# Side-chain swaps in a nanobody against an excisionase family protein

The target is an excisionase family DNA binding protein from Actinomycetes, possibly a single domain of it. Its site combines helices bearing acidic and hydrophobic side chains with neighboring loops. All structures and binding effects described here are computed predictions, and none has been measured.

Target sequence: MTVETLADESGFGRADRNQSREDARRSAVRKWADRVPSLTIPEAAELCSVSREHLYRLVRTGAFPAVRMQGRYVVPAAAVEQLFKTAAAVAGAVEVAEWAAARQIEGGPR

Starting nanobody: QVQLQESGGGLVQPGGSLRLSCSASGSSISSYLMGWYRQALGKQRELVANISTSGVTLYIDSVKGRFTISRDNAKNMVYLQMNSLKPEDTAVYFCNARRMKDGGSLGASNYWGQGTQVTVSS

In silico complex, binder last:
């Protein structure tokens, strides 16, 4: 499985368009990342103990909290914190996909 | 199966430091997501920090910049360096090992230590 599948299907700015527009997007992502701790798909997948392919699918379909930036998804660290808060509070396994679906909050980690 | 034993807790003044250790036996921790959790009296257990098999870390906001999680797979040890301790950090600290696989039984290998008390009081 490859990370490039992410870019191929849900391409934000499918083709590199305008250098000025891309520069503005990179600046906005850096500002957001400086204020809101975030994780890459590989990092979040490792922390959640799921495959990158599985997490990417959840993110791409909108089933797991993420923000699309510069052709990549980033996962708010707070979303992973909440997953583990749930896991610590319940006895037994937490199914990541079911947890994410139950939280279905468009665009906003909480 | 993995057995975990924490150590290094104790009484410390505000602003002080402690280093918690988690010794694992029974299996190598190299394939486990390792973590520290804490439970203050009358409260639910909460995440403090996680560290993935490749060293990716996650900290809750209240400890970021003050606490550092690390692992030594060769020694089968996980550590939590706690600096600039505050009374709010008073809790029993638990080591956790979790092994999850895509498409399989998520959380099927979820092991806890017995905990070590940390008390921050002047």

Numbering runs sequentially along each chain, without an antibody numbering scheme. At the start, the binder's CDR2 loop lies against target E43, E46, L47, A77, V80 and E81. Its CDR3 reaches target S49 and V96, while CDR1 and the framework cover target F84 and A88. Every swap is in the binder, and each variant is built on the running best and compared with it.

1. S52I+L58T changes CDR2, where S52 hydrogen-bonds to target E46 and L58 rests against target L47, A77, V80 and E81. According to the prediction, this variant binds worse than the running best, which remains the starting design. No reliable pose emerges. Isoleucine lacks serine's hydroxyl and threonine offers less hydrophobic surface than leucine, so either swap could be responsible.

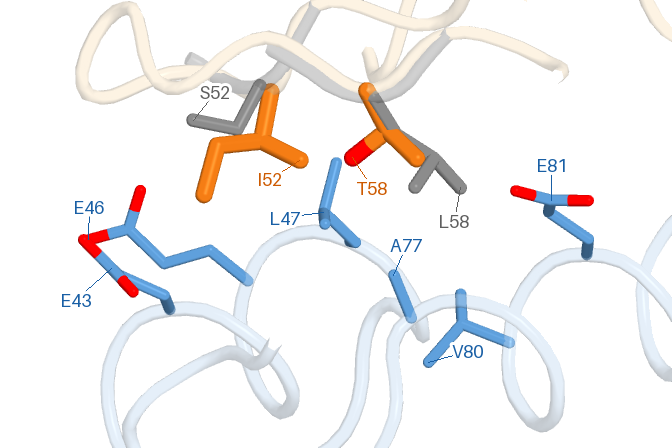
S52I+L58T near target E46, L47 and V80, with old side chains in gray, new ones in orange and target residues in blue. Only one of the repeated predictions is pictured each time, with dashes for its possible hydrogen bonds; the text counts only contacts that most of the models share.

2. S54F+M100L replaces a CDR2 serine that hydrogen-bonds to target E46 and a CDR3 methionine that leans on target S49. The predicted strength of binding shrinks, and the binder's placement becomes uncertain. Phenylalanine may be a poor neighbor for a carboxylate, or branched leucine may fit less easily than flexible methionine.

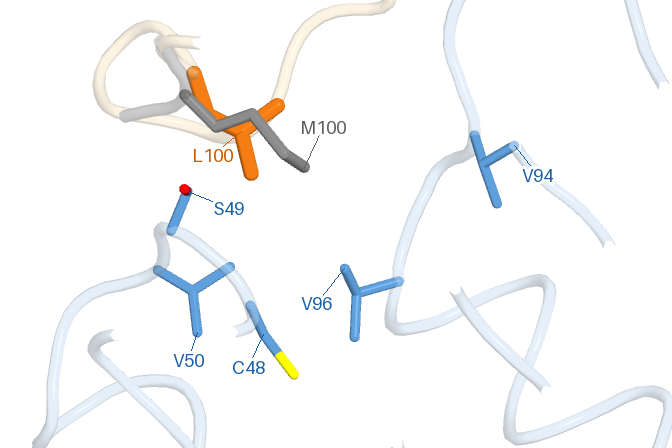
M100L beside target C48, S49 and V50.

3. S52K+L106I alters the serine bonded to target E46 and the CDR3 leucine touching target V96. Our model estimates that the pair diminishes binding, and it offers no trustworthy complex. Lysine could in principle pair with glutamate, but it may be too long for this spot. The isoleucine's share of the loss is unknown.

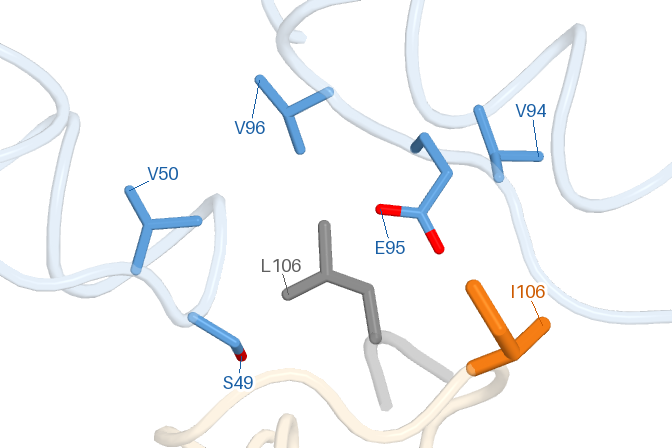
L106I near target V94, E95 and V96.

4. N50G+S52G removes two CDR2 side chains: N50, which grazes target L47 and F84, and S52, the partner of target E46. This variant is predicted to bind worse than the running best, with no settled orientation. Glycines give up side-chain contacts and add flexibility, either of which might unsettle CDR2.

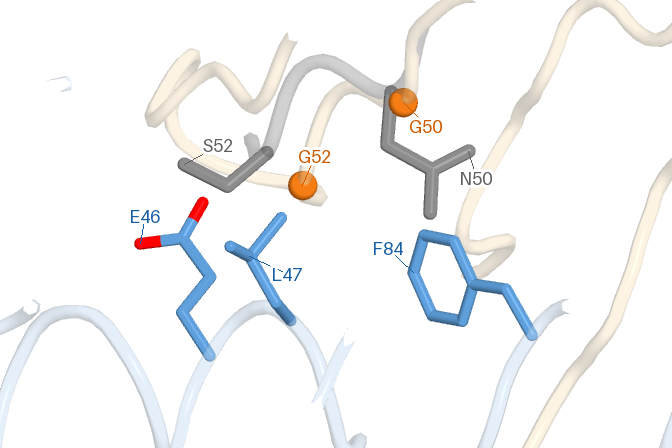
N50G+S52G near target E46, L47 and F84.

5. L106Y puts an aromatic ring in place of the leucine resting on target V96. For this variant, the computed strength of binding falls. Without a dependable pose the cause is unclear, though the loop in this particular design may struggle to accommodate tyrosine.

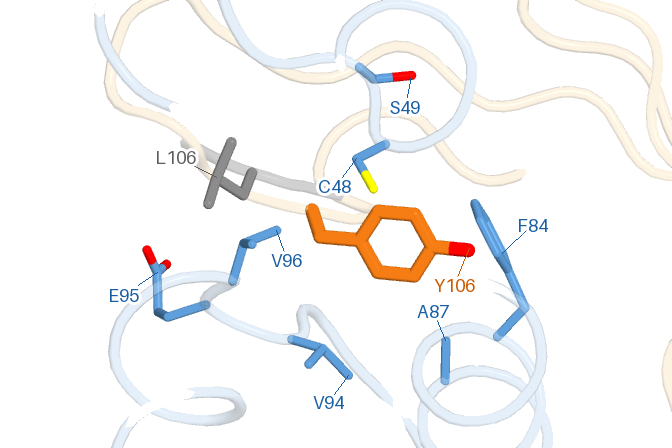
L106Y among target C48, A87, V94 and V96.

6. V56N replaces a CDR2 valine lying against target E43 and L47. Our model estimates that the swap weakens binding, and it cannot place the binder with confidence. Asparagine is similar in size but polar, so the likely cost is the hydrophobic contact with target L47.

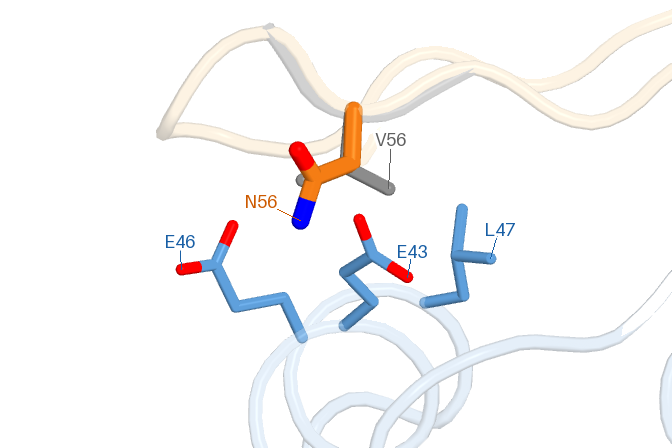
V56N beside target E43, E46 and L47.

7. S54K+L58F changes the serine hydrogen-bonded to target E46 and the leucine over target L47, A77, V80 and E81. According to the prediction, this variant binds better, and it becomes the running best. F58 keeps the leucine's contacts and extends to target L39, while K54 lies against target E46. Binder V56 also gains contact with target E46, and binder R98 with target A87. A ring filling the hydrophobic patch and a positive charge near an acid are both plausible benefits, but this variant cannot separate them.

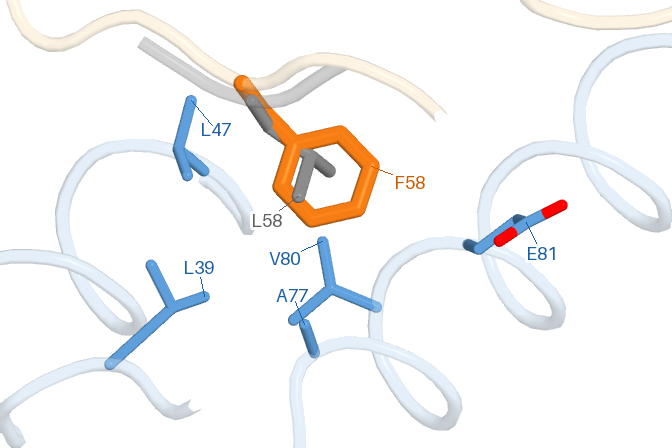
L58F among target L39, L47, A77, V80 and E81.

8. A108F enlarges a CDR3 alanine that sits against target G92. Predicted binding strength drops sharply, and no credible pose is found. Because glycine has no side chain, the alanine is already close to the target's backbone, probably leaving little room for a ring.

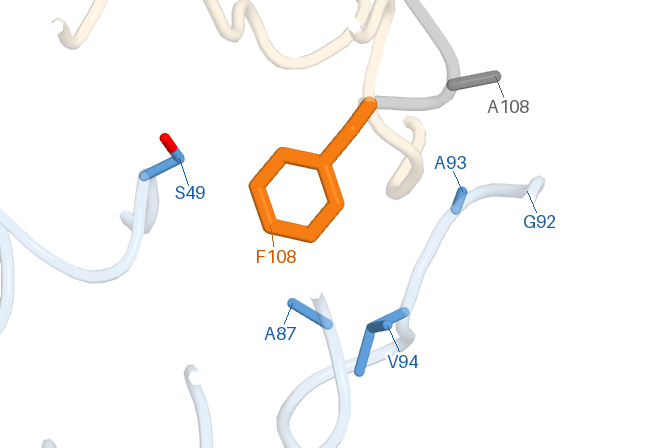
A108F near target G92, A93 and V94.

9. R98K shortens a CDR3 arginine that touches target A87 and hydrogen-bonds to its backbone. Our model estimates that this greatly diminishes binding, leaving the complex poorly defined. The positive charge is preserved, which suggests that arginine's reach and its broad, hydrogen-bonding guanidinium group are what matter.

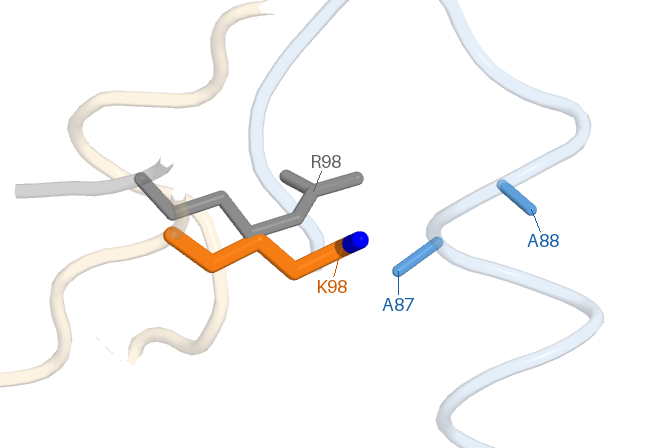
R98K beside target A87 and A88.

10. S105G trims a CDR3 serine that only brushes target S49, A93, V94 and E95. The variant is predicted to bind better and becomes the running best, carrying S54K+L58F along. The backbone of G105 now hydrogen-bonds with target S49, including a backbone-to-backbone bond. Binder K101 gains a salt bridge to target E95 and binder N50 settles against target F84, although binder L106 loses a contact with target L83. Glycine probably lets the loop approach more closely or bend in a way that serine disfavors.

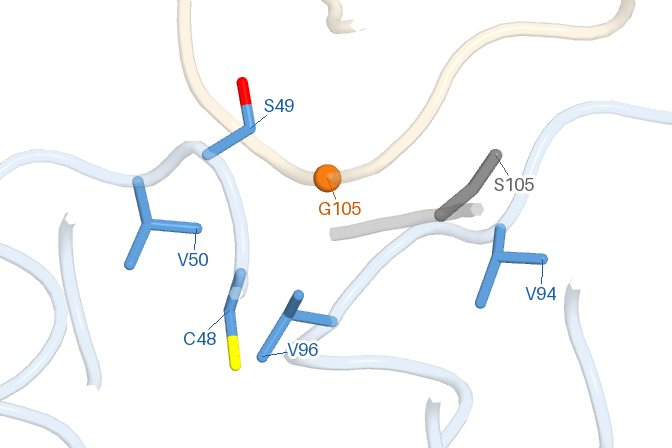
S105G near target C48, S49, V50 and V94.

11. V56F+M100I replaces the valine on target E46 and L47 and the methionine on target S49. For this variant, modelled binding strength shrinks greatly, and the pose is unresolved. The ring may crowd the target helix, or isoleucine's branching may hinder CDR3, but neither swap can be singled out.

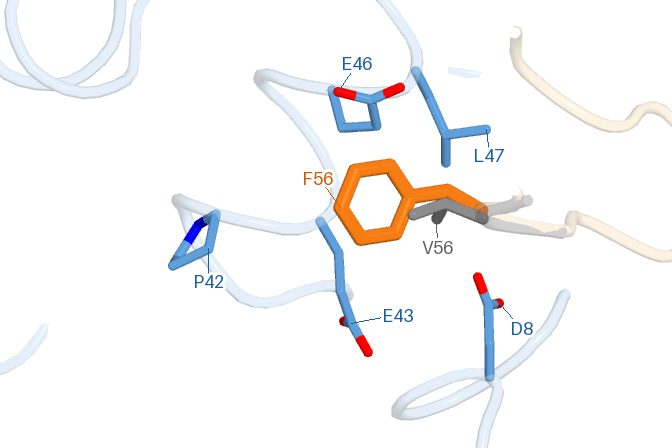
V56F near target E43, E46 and L47.

12. L106Y is now made on the design carrying S54K+L58F+S105G, in which L106 forms a backbone-to-backbone hydrogen bond with target V94. Our model estimates that the swap greatly boosts binding, making this the running best. Y106 keeps that bond, nestles among target C48, L83, A87 and V94, and hydrogen-bonds to the backbone of target L47. Tyrosine suits a hydrophobic pocket with a polar backbone group within reach. The same swap lowered predicted binding in variant 5, so its value depends on the intervening changes. Neighboring G105 may position the loop for it, though that link is not isolated.

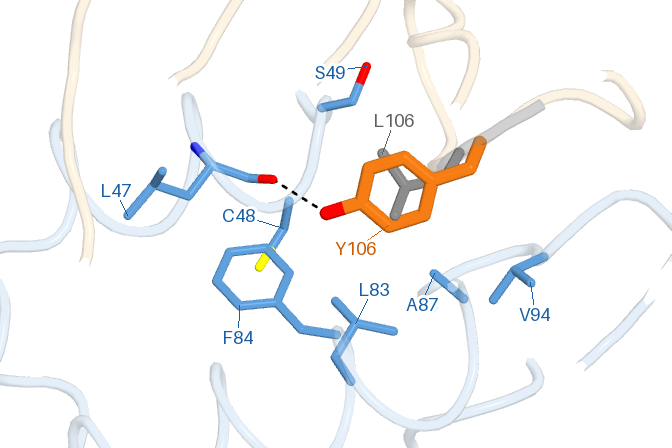
L106Y among target L47, C48, L83, A87 and V94.

13. T53I+V56Y alters a CDR2 threonine that scarcely meets target E46 and the valine on target E46 and L47. According to the prediction, this variant binds far worse than the running best, with no convincing arrangement of the two proteins. Alongside variant 11, it suggests that position 56 has little room for a ring, although each case includes a second swap.

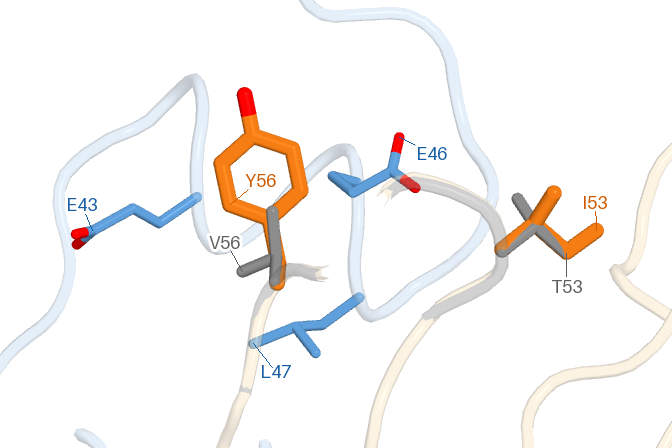
T53I+V56Y beside target E43, E46 and L47.

14. N50D gives a negative charge to the asparagine resting on target F84. The expected strength of binding falls steeply, and the model yields no reliable pose. The two side chains have nearly the same shape, so the likely penalty is burying a carboxylate beside hydrophobic target L47 and F84.

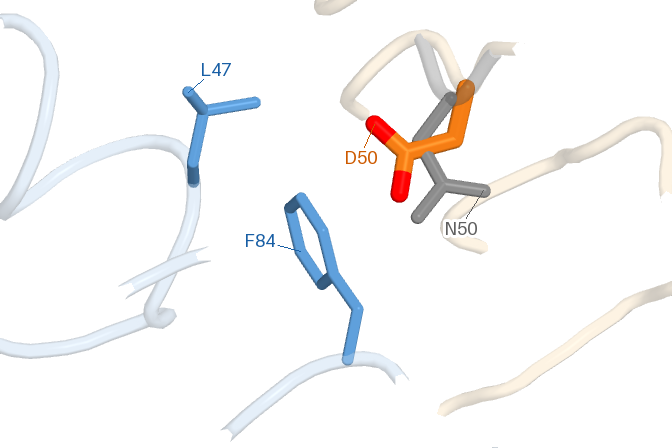
N50D near target L47 and F84.

15. F58I replaces the ring that now spans target L39, L47, A77, V80, E81 and F84. Our model estimates that this greatly reduces binding. I58 still touches target L47, A77, V80 and F84, but not L39 or E81. The binder's own L47 also loses target F84, and binder G104 loses its backbone bond with target V96. The smaller side chain apparently underfills the patch, with effects reaching CDR3.

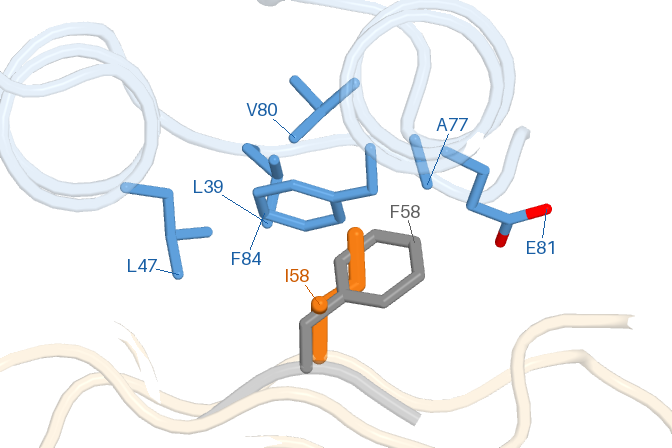
F58I among target L39, L47, V80, E81 and F84.

16. F58L+R98K changes that same ring and the arginine, which now hydrogen-bonds to the backbone of target A87, V90 and G92. This variant is predicted to bind far worse than the running best, and its position on the target is uncertain. Variants 9 and 15 suggest that both swaps could contribute, through lost hydrogen bonds and reduced packing.

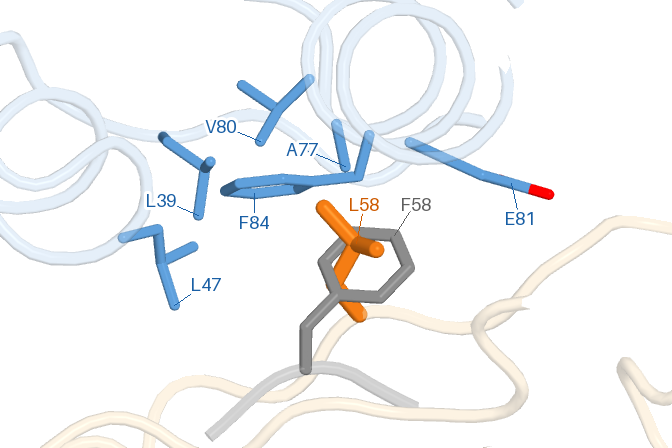
F58L among target L39, L47, A77, V80 and F84.

17. F58Y adds a hydroxyl to the ring seated among target L39, L47, A77, V80, E81 and F84. Computed binding strength shrinks sharply, and no dependable complex results. The hydroxyl may clash or be buried without a partner, whereas binder Y106 has a hydrogen-bond partner in the target's backbone.

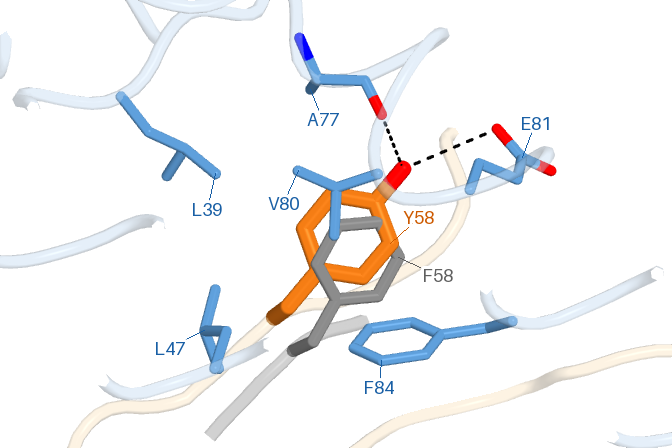
F58Y near target L39, L47, A77, V80 and E81.

18. S52H places an imidazole ring where serine touches and hydrogen-bonds to target E46. Our model estimates that the swap greatly diminishes binding, and it settles on no clear pose. Every variant that replaces S52 fares worse, and this one changes nothing else. The position seems to need a side chain that is both small and able to donate a hydrogen bond.

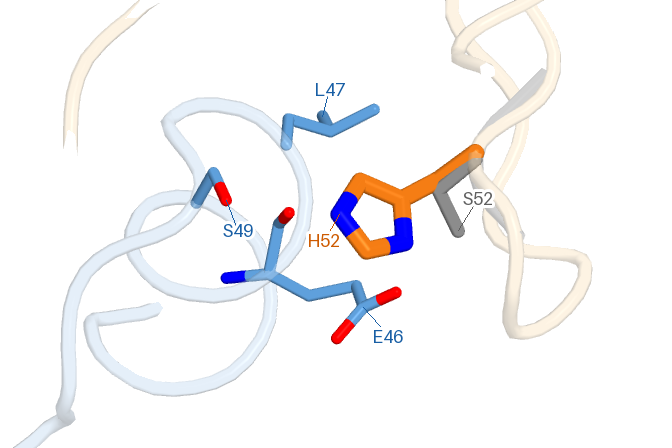
S52H beside target E46, L47 and S49.

The best design overall is variant 12, carrying S54K+L58F+S105G+L106Y. It is predicted to bind far better than the starting nanobody, and its interface is modelled with confidence.

Final nanobody: QVQLQESGGGLVQPGGSLRLSCSASGSSISSYLMGWYRQALGKQRELVANISTKGVTFYIDSVKGRFTISRDNAKNMVYLQMNSLKPEDTAVYFCNARRMKDGGGYGASNYWGQGTQVTVSS

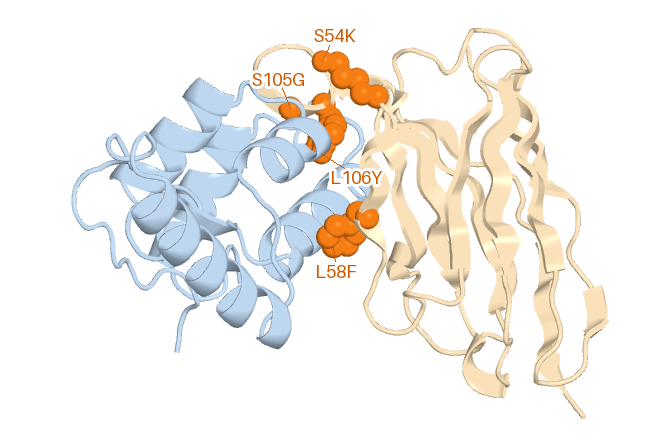
The whole final complex, with the target in pale blue, the binder in pale orange and the side chains that differ from the start as orange spheres.

For this target, the predictions favor two well-fitted aromatic side chains on the binder. Phenylalanine at 58 covers the patch around target L39, L47, V80 and F84, where isoleucine and tyrosine both do poorly. Tyrosine at 106 fills the pocket formed by target C48, L83, A87 and V94, but is favored only with the earlier swaps in place. Binder L33, Y37, L47 and W112, none of them varied, add packing around target F84 and A88.

Around target E46 and L47, the predictions favor a small hydrogen-bond donor at binder 52, a compact hydrophobic residue at 56 and neutral asparagine at 50. Lysine fits at 54, though its separate contribution is unknown. Along the target's loops, they favor arginine at binder 98 to bond with the backbone, glycine at 105 to approach target S49 and a small residue at 108, with binder K101 pairing with target E95. The changes they argue against are added bulk at 52 or 108, negative charge at 50, asparagine at 56 and lysine at 98, and more tentatively a ring at 56 or a branched replacement for M100.